# Nanobody design against a CENP-V/GFA domain protein

The starting design was a 126-residue nanobody modelled against a CENP-V/GFA domain-containing protein from Chaetomiaceae. All structures and binding effects here were computed, and none is an experimental finding. Numbering runs sequentially along each chain, not by an antibody scheme.

Target: MGCADDSKARSLEPRGQDVGIPPCPPLSAAINISWVRSNGDTYGTPYAAPPFSGDEPAPAGFEDGKTYHGSCHCGAVTTAVRVKGSLEDGTYDGRLMECNCSYCRTGGFVWIYPQSNQLAIQGRDNLSYYKFGNTIWRKLFCKTCGVYIGSEVNPDLTAEEIAALPEMYQQFRTNHINTQPLNLRLINGLDVKSLKPLRGDGWSKQDPPYVYP

Starting nanobody: QVQLVESGGGSVQAGGSLRLSCAASGNTRDLNAMGWFRQAPGKEREGVAALDLFNLLTYYADSVKGRFTVSLDNAKNTVYLQMNSLKPEDTALYYCAAAEQVKGRDYLDPSEYAYWGQGTQVTVSA

Here is the predicted structure of the unmutated complex.
């Protein structure tokens, strides 16, 4: 993954062997990870997604829906989400979004927006949190392996801090208090590349605007 | 290219209700706002209600606050305008519009919107 960077050139010569890491393409090209082959049979153990072992969400009105399991890489954080319809066949009735804001662009996230009664997270003691900008959201990531899990409304804002926000952000916070955006790339076995997320313009909505360090 | 098709217009007596629908089709993935605009004879087109598709915030003209509600059905890619307690001054041709970006952050500004429907007539009799 370290080769998809247009700031400085890095190149690797082709090896001609199946060693699991292909040569880096030219800097102007995205890394095509389809070249990577696993030698899991004889060289290493194939990856097995850590299981979700808690109670699956079963909110009323989702009887015809589908539950998806997901995890961080190390297994310390696992998820189960119940949605209406199916993500794979396009019958999912919720928002599916890629965001271009300063945070999301670095991780390539695809988000869904379950309510808290649709989502179970095991291993919350292993979460760490990241906040930026107006701090209405906090981002959740596994403190062991660094995989981003999701977002939630920041519970640490005081009543005074909330009242100091512009009125539209106060309304936003109230409307989304039970919304728990989930990084769809966590979902075990889901081909995210085949999905067609809305391309949200979070960049232009950052307040204050993001300034590169 | 985006196509917008409005429906649900008609005639109603004052105090009545109507629900407008706007179905979006085509290349809708880059849309970040949808809204309702209206134009009465001899007047400029004005913003009525709008929805930011990214964060789901809603915006209303002062003249319709508390009476009109905009909402979204993601599965049908459809935005609705529920109009309650209708008044004769609500009589107008109502347009659905969509934008990829609202640069000036005024979601009720028609100049921010690149895609427009054909309009649906709402007539409110005294």

CDR1 lay along the target's Lys196 to Asp201 stretch. CDR2 reached from target Arg95 and Met97 to Lys205 and the helical residues Met168, Gln171 and Phe172. CDR3 hydrogen-bonded to target Asp201 and Ser204, while the framework rested against the loop around Asp93.

Each step altered the parent sequence, meaning the best design up to that point. Substituted residues are always the nanobody's.

## Step 1

Leucine 56 to serine was paired with glutamate 100 to arginine. Leu56, in CDR2, had rested against target Arg95; Glu100, in CDR3, had no lasting partner.

Predicted affinity was far lower. No reliable binding position emerged, leaving the cause unclear.

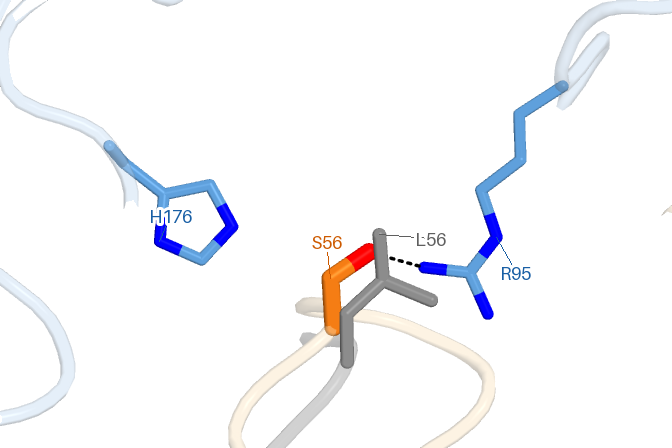
Leucine 56 to serine near target Arg95 and His176, with the old side chain gray, the new one orange and target residues blue. In every panel, a dashed line is a polar contact in that particular model; the discussion ignores those that don't recur across predictions.

## Step 2

This step changed arginine 29 to threonine and aspartate 52 to asparagine. Arg29, in CDR1, had formed a salt bridge with target Glu98, lain along Lys196, Pro197 and Arg199, and hydrogen-bonded to the backbone of the last two. Asp52, in CDR2, had paired with target Lys205.

The pair was predicted to weaken binding severely, and the complex could not be modelled with confidence. Both salt-bridging charges were gone, though neither could be blamed alone.

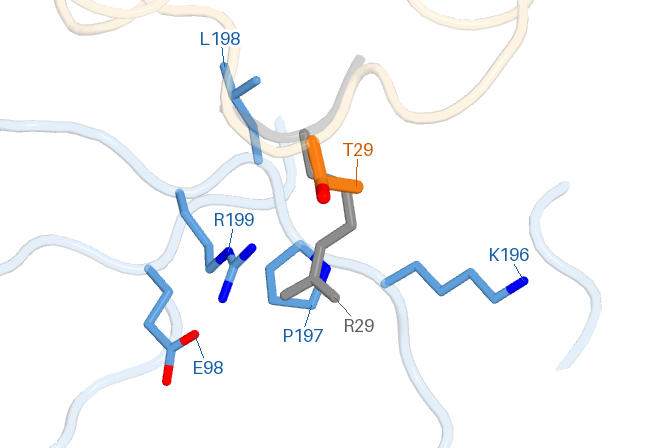
Arginine 29 to threonine, with target Glu98 and Lys196 through Arg199.

## Step 3

Leucine 31 to glutamate joined leucine 56 to serine and glutamate 100 to arginine. Leu31, in CDR1, had only grazed target Leu198; Leu56 had leaned on target Arg95, and Glu100 lacked a steady contact.

The combination was predicted to be advantageous and became the parent sequence. Ser56 hydrogen-bonded to target Arg95, a suitable pairing for a hydroxyl. Nanobody Gln101 gained a hydrogen bond to target Ser204 as Arg105 lost one, and framework Asn74 left target Arg95.

Only Glu31 distinguished this variant from step 1, so it mattered in this background. The contacts did not explain why: it still just brushed Leu198, and Arg100 found no partner.

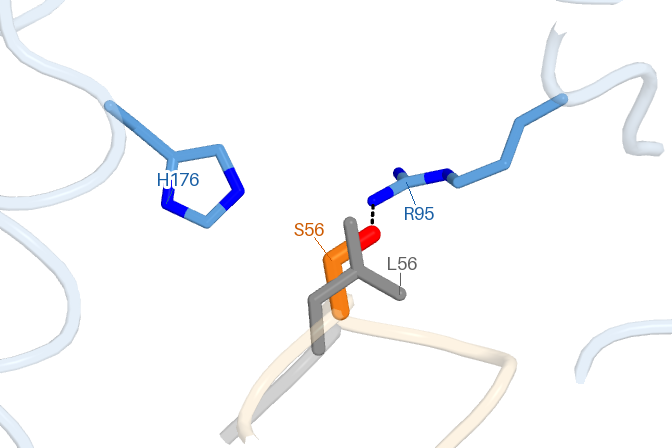
Leucine 56 to serine beside target Arg95 and His176.

## Step 4

Leucine 53 to arginine altered a CDR2 residue that had lightly touched target Arg95 and Leu198.

The substitution was predicted to be tolerated, with binding about unchanged, and was not kept. Arg53 settled against Leu198, suggesting room for a longer side chain but little benefit.

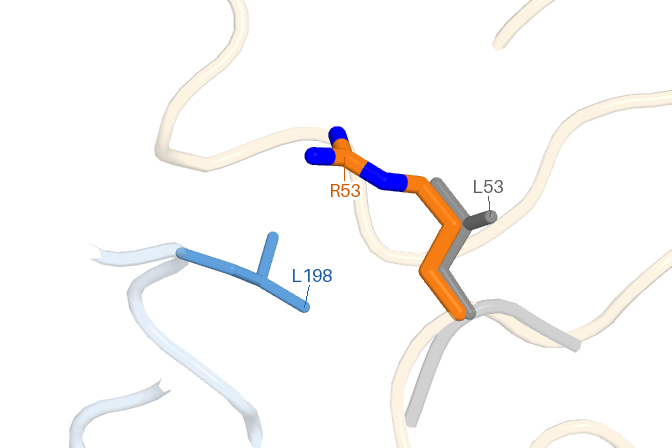
Leucine 53 to arginine next to target Leu198.

## Step 5

Phenylalanine 54 to leucine came with tyrosine 107 to threonine. Phe54, in CDR2, had nestled against target Met97, Cys99, Gly200, Asp201, Gly202 and Lys205, its backbone bonded to Arg95. Tyr107, in CDR3, had hydrogen-bonded to target Lys205.

Modelled affinity fell sharply, and the nanobody's placement became uncertain. Leucine may have covered that surface poorly, or threonine may have been too short to reach Lys205.

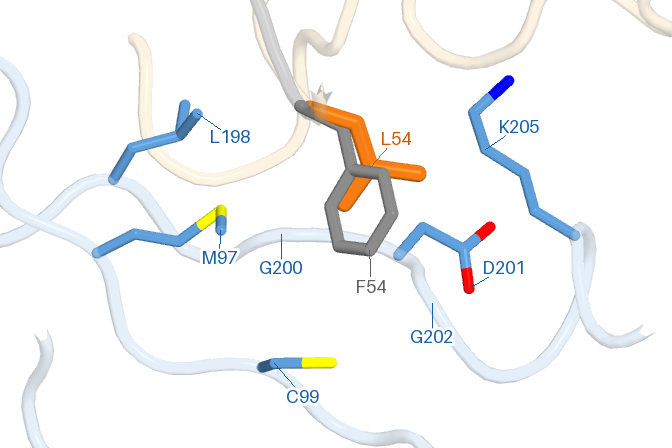
Phenylalanine 54 to leucine, overlaid on the parent's pose, with target Met97, Cys99, Gly200 and Lys205.

## Step 6

The substitutions were aspartate 30 to histidine and phenylalanine 54 to tryptophan. Asp30, in CDR1, had made a salt bridge with target Arg199, and Phe54 had occupied the patch around target Met97 and Gly200.

Together they were predicted to be highly damaging. The nanobody shifted, and His30 lay against target Leu198 without the salt bridge. Trp54 touched target Arg95, Met97 and Gly200 but no longer Cys99, Asp201, Gly202 or Lys205. Nanobody Arg29 lost its hydrogen bonds to the target backbone, and new contacts with target Asn175 and Lys205 apparently did not compensate. The larger ring, the missing charge or both could have been responsible.

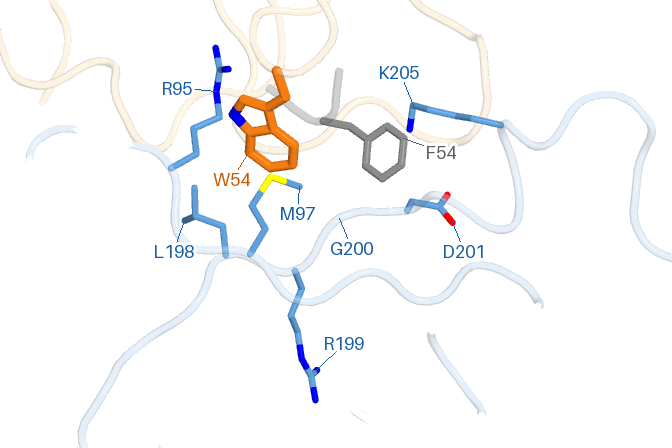
Phenylalanine 54 to tryptophan among target Arg95, Met97, Gly200 and Lys205.

## Step 7

Serine 56 to leucine restored the starting residue where the serine had hydrogen-bonded to target Arg95.

Predicted affinity was much lower, with no dependable model of the complex. Leucine's side chain cannot make that bond, which may have mattered here. Since the starting design accommodated Leu56, the preference seemed to depend on positions 31 and 100.

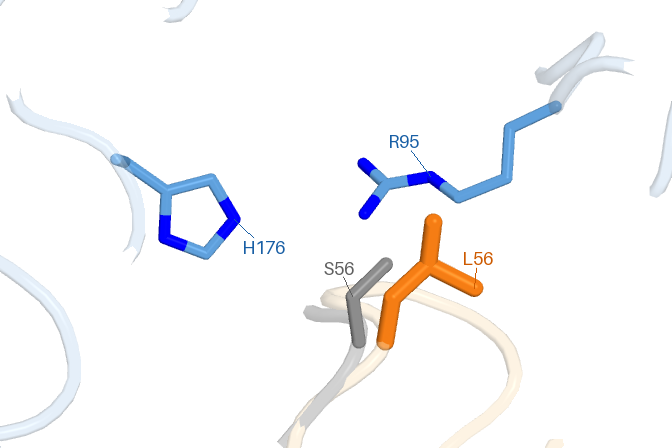
Serine 56 to leucine, overlaid on the parent's pose, near target Arg95 and His176.

## Step 8

Asparagine 32 to phenylalanine replaced a CDR1 residue that had sat against target Gly200 and hydrogen-bonded to the backbone of Arg199 and Asp201.

This alone was predicted to weaken binding greatly, and no convincing binding position was found. A small amide suits exposed backbone; the ring probably crowded it while offering no equivalent bonds.

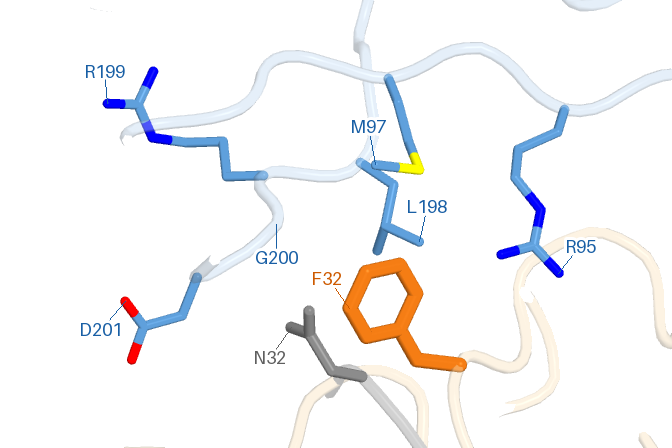
Asparagine 32 to phenylalanine beside target Arg199, Gly200 and Asp201.

## Step 9

Asparagine 55 to methionine changed a CDR2 residue that had touched target Phe172 and bonded through its backbone to His176.

Predicted affinity was higher, and Met55 entered the parent sequence. It contacted target Met168, Tyr169, Phe172 and Lys205, without the His176 bond. Nanobody Asn74 regained target Arg95, while Phe54 lost Asp201. A flexible, nonpolar side chain likely suited this largely hydrophobic helical face better than a short amide.

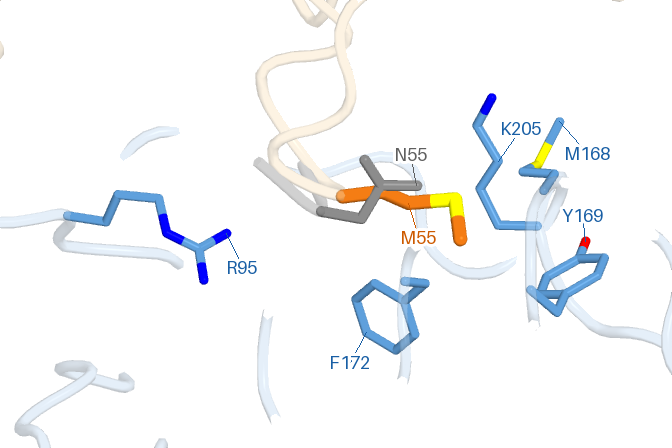
Asparagine 55 to methionine with target Met168, Tyr169, Phe172 and Lys205.

## Step 10

Phenylalanine 54 to threonine was tried alone. The ring had rested on target Met97, Cys99, Gly200, Gly202 and Lys205.

The substitution was predicted to be very damaging and left the binding mode unresolved. Glycines let a flat ring lie close to the backbone, and small, polar threonine probably could not fill that space.

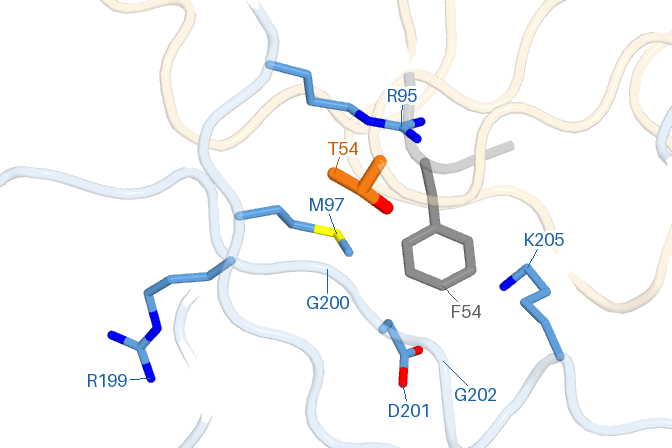
Phenylalanine 54 to threonine near target Met97, Gly200, Gly202 and Lys205.

## Step 11

This step combined aspartate 30 to asparagine, asparagine 32 to tyrosine and phenylalanine 54 to leucine. The old residues had respectively paired with target Arg199, bonded to the neighboring target backbone, and covered Met97 and Gly200.

Computed affinity dropped steeply, and no trustworthy complex formed. A bulky ring at position 32 echoed step 8, but the three effects were inseparable.

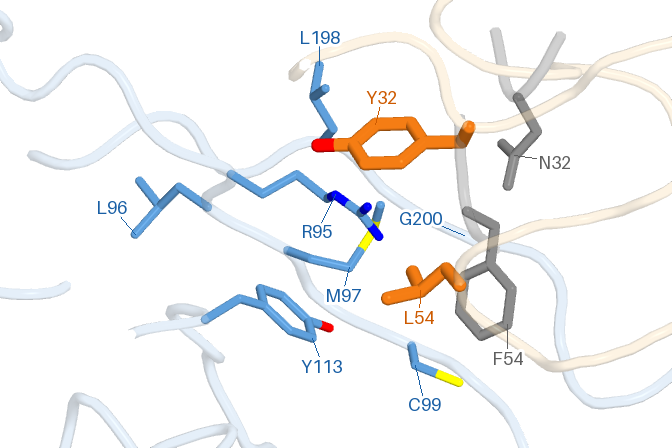
Phenylalanine 54 to leucine and asparagine 32 to tyrosine, with target Arg95, Met97, Leu198 and Gly200.

## Step 12

Asparagine 32 to phenylalanine returned alongside aspartate 52 to alanine. Asn32 had held the target backbone at Arg199 and Asp201, and Asp52 had formed a salt bridge with target Lys205.

Predicted binding was far weaker, without a settled orientation. Phe32 had been enough for such a result in step 8, so this revealed little about Ala52.

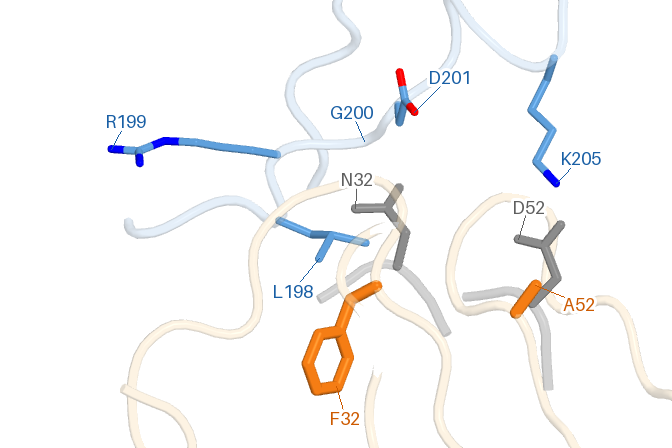
Asparagine 32 to phenylalanine and aspartate 52 to alanine, overlaid on the parent's pose, with target Leu198 through Asp201 and Lys205.

## Step 13

Arginine 29 to alanine accompanied arginine 105 to tyrosine. Arg29 had linked target Glu98 with the stretch around Pro197. Arg105, in CDR3, had touched target Met168 and hydrogen-bonded to Tyr169 and the Ser204 backbone, close to the like-charged Lys205.

The pair was predicted to be severely damaging, and the model could not place the nanobody reliably. Losing Arg29's reach and charge was a plausible cause, although Tyr105 may have contributed.

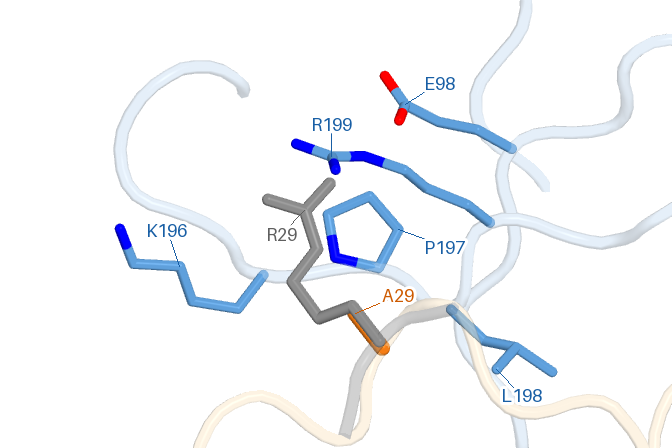
Arginine 29 to alanine, overlaid on the parent's pose, with target Glu98 and Lys196 through Arg199.

## Step 14

Arginine 29 to leucine and aspartate 30 to asparagine neutralized neighbors that had formed salt bridges with target Glu98 and Arg199, respectively.

Predicted affinity was again far lower, with no credible docking arrangement. The result suggested that CDR1 relied on one or both charges.

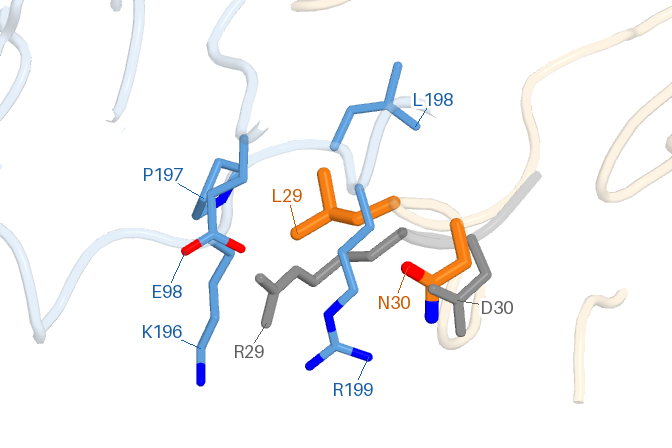
Arginine 29 to leucine and aspartate 30 to asparagine, overlaid on the parent's pose, with target Glu98, Pro197 and Arg199.

## Step 15

Aspartate 52 to asparagine was paired with arginine 105 to asparagine. Both old residues had been near target Lys205, Asp52 attracting it and Arg105 sharing its charge. Arg105 had also contacted target Met168, Tyr169 and Ser204.

The pair was predicted to strengthen binding and was kept. Asn52 gave up the salt bridge and only skimmed Met168, while Asn105 retained just the Met168 contact. Nanobody Phe54 and Gln101 gained contacts with target Asp201; Leu57 lost Phe172 and Asn74 lost Arg95.

Relieving repulsion near Lys205 may have offset the missing salt bridge, though neither substitution was isolated. Asn52's presence here also cast suspicion on Thr29 in step 2.

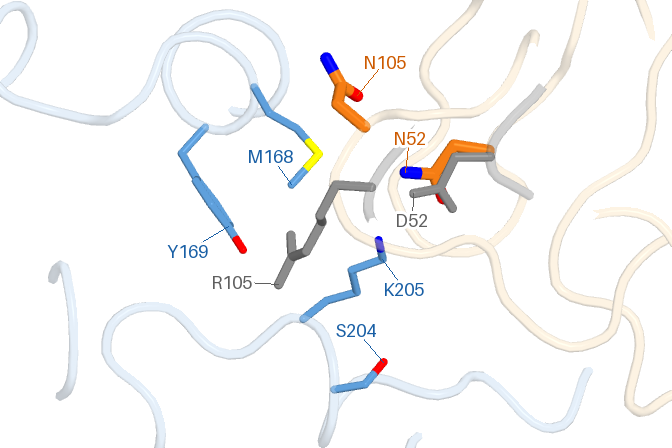
Arginine 105 to asparagine and aspartate 52 to asparagine, with target Met168, Tyr169, Ser204 and Lys205.

## The best design

Step 15 gave the best design, carrying Glu31, Asn52, Met55, Ser56, Arg100 and Asn105. Its predicted affinity was far higher than the starting design's, and its interface was modelled with confidence.

Final nanobody: QVQLVESGGGSVQAGGSLRLSCAASGNTRDENAMGWFRQAPGKEREGVAALNLFMSLTYYADSVKGRFTVSLDNAKNTVYLQMNSLKPEDTALYYCAAARQVKGNDYLDPSEYAYWGQGTQVTVSA

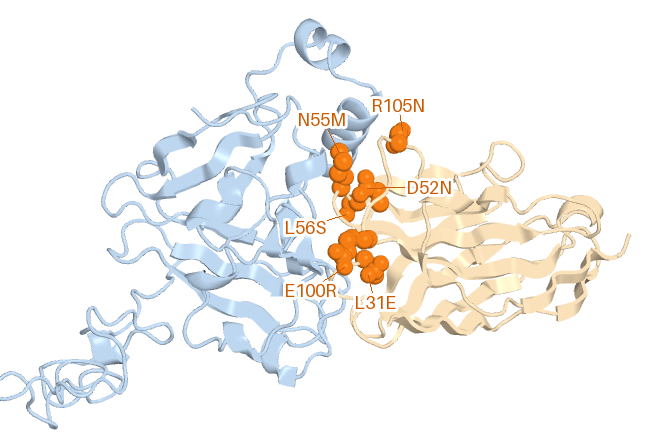
The final complex, with the target pale blue, the nanobody pale orange and side chains that differ from the start as orange spheres.

## What this target wants

The predictions favored a small amide at nanobody position 32 for the target backbone around Gly200, and phenylalanine at 54 for the Met97 and glycine patch. They also favored keeping Arg29 and Asp30 opposite target Glu98 and Arg199, although these were never changed alone.

Methionine at 55 suited the target's hydrophobic helical face. Serine at 56 suited target Arg95 when accompanied by Glu31 and Arg100. Around target Lys205, neutral asparagines at 52 and 105 were preferred as a pair, with Tyr107 and the CDR3 backbone supplying hydrogen bonds.

The predictions argued against aromatic bulk at 32 and against stripping the charges from 29 and 30. Every variant that replaced Phe54, whether with a smaller or larger residue, was predicted to bind far more weakly.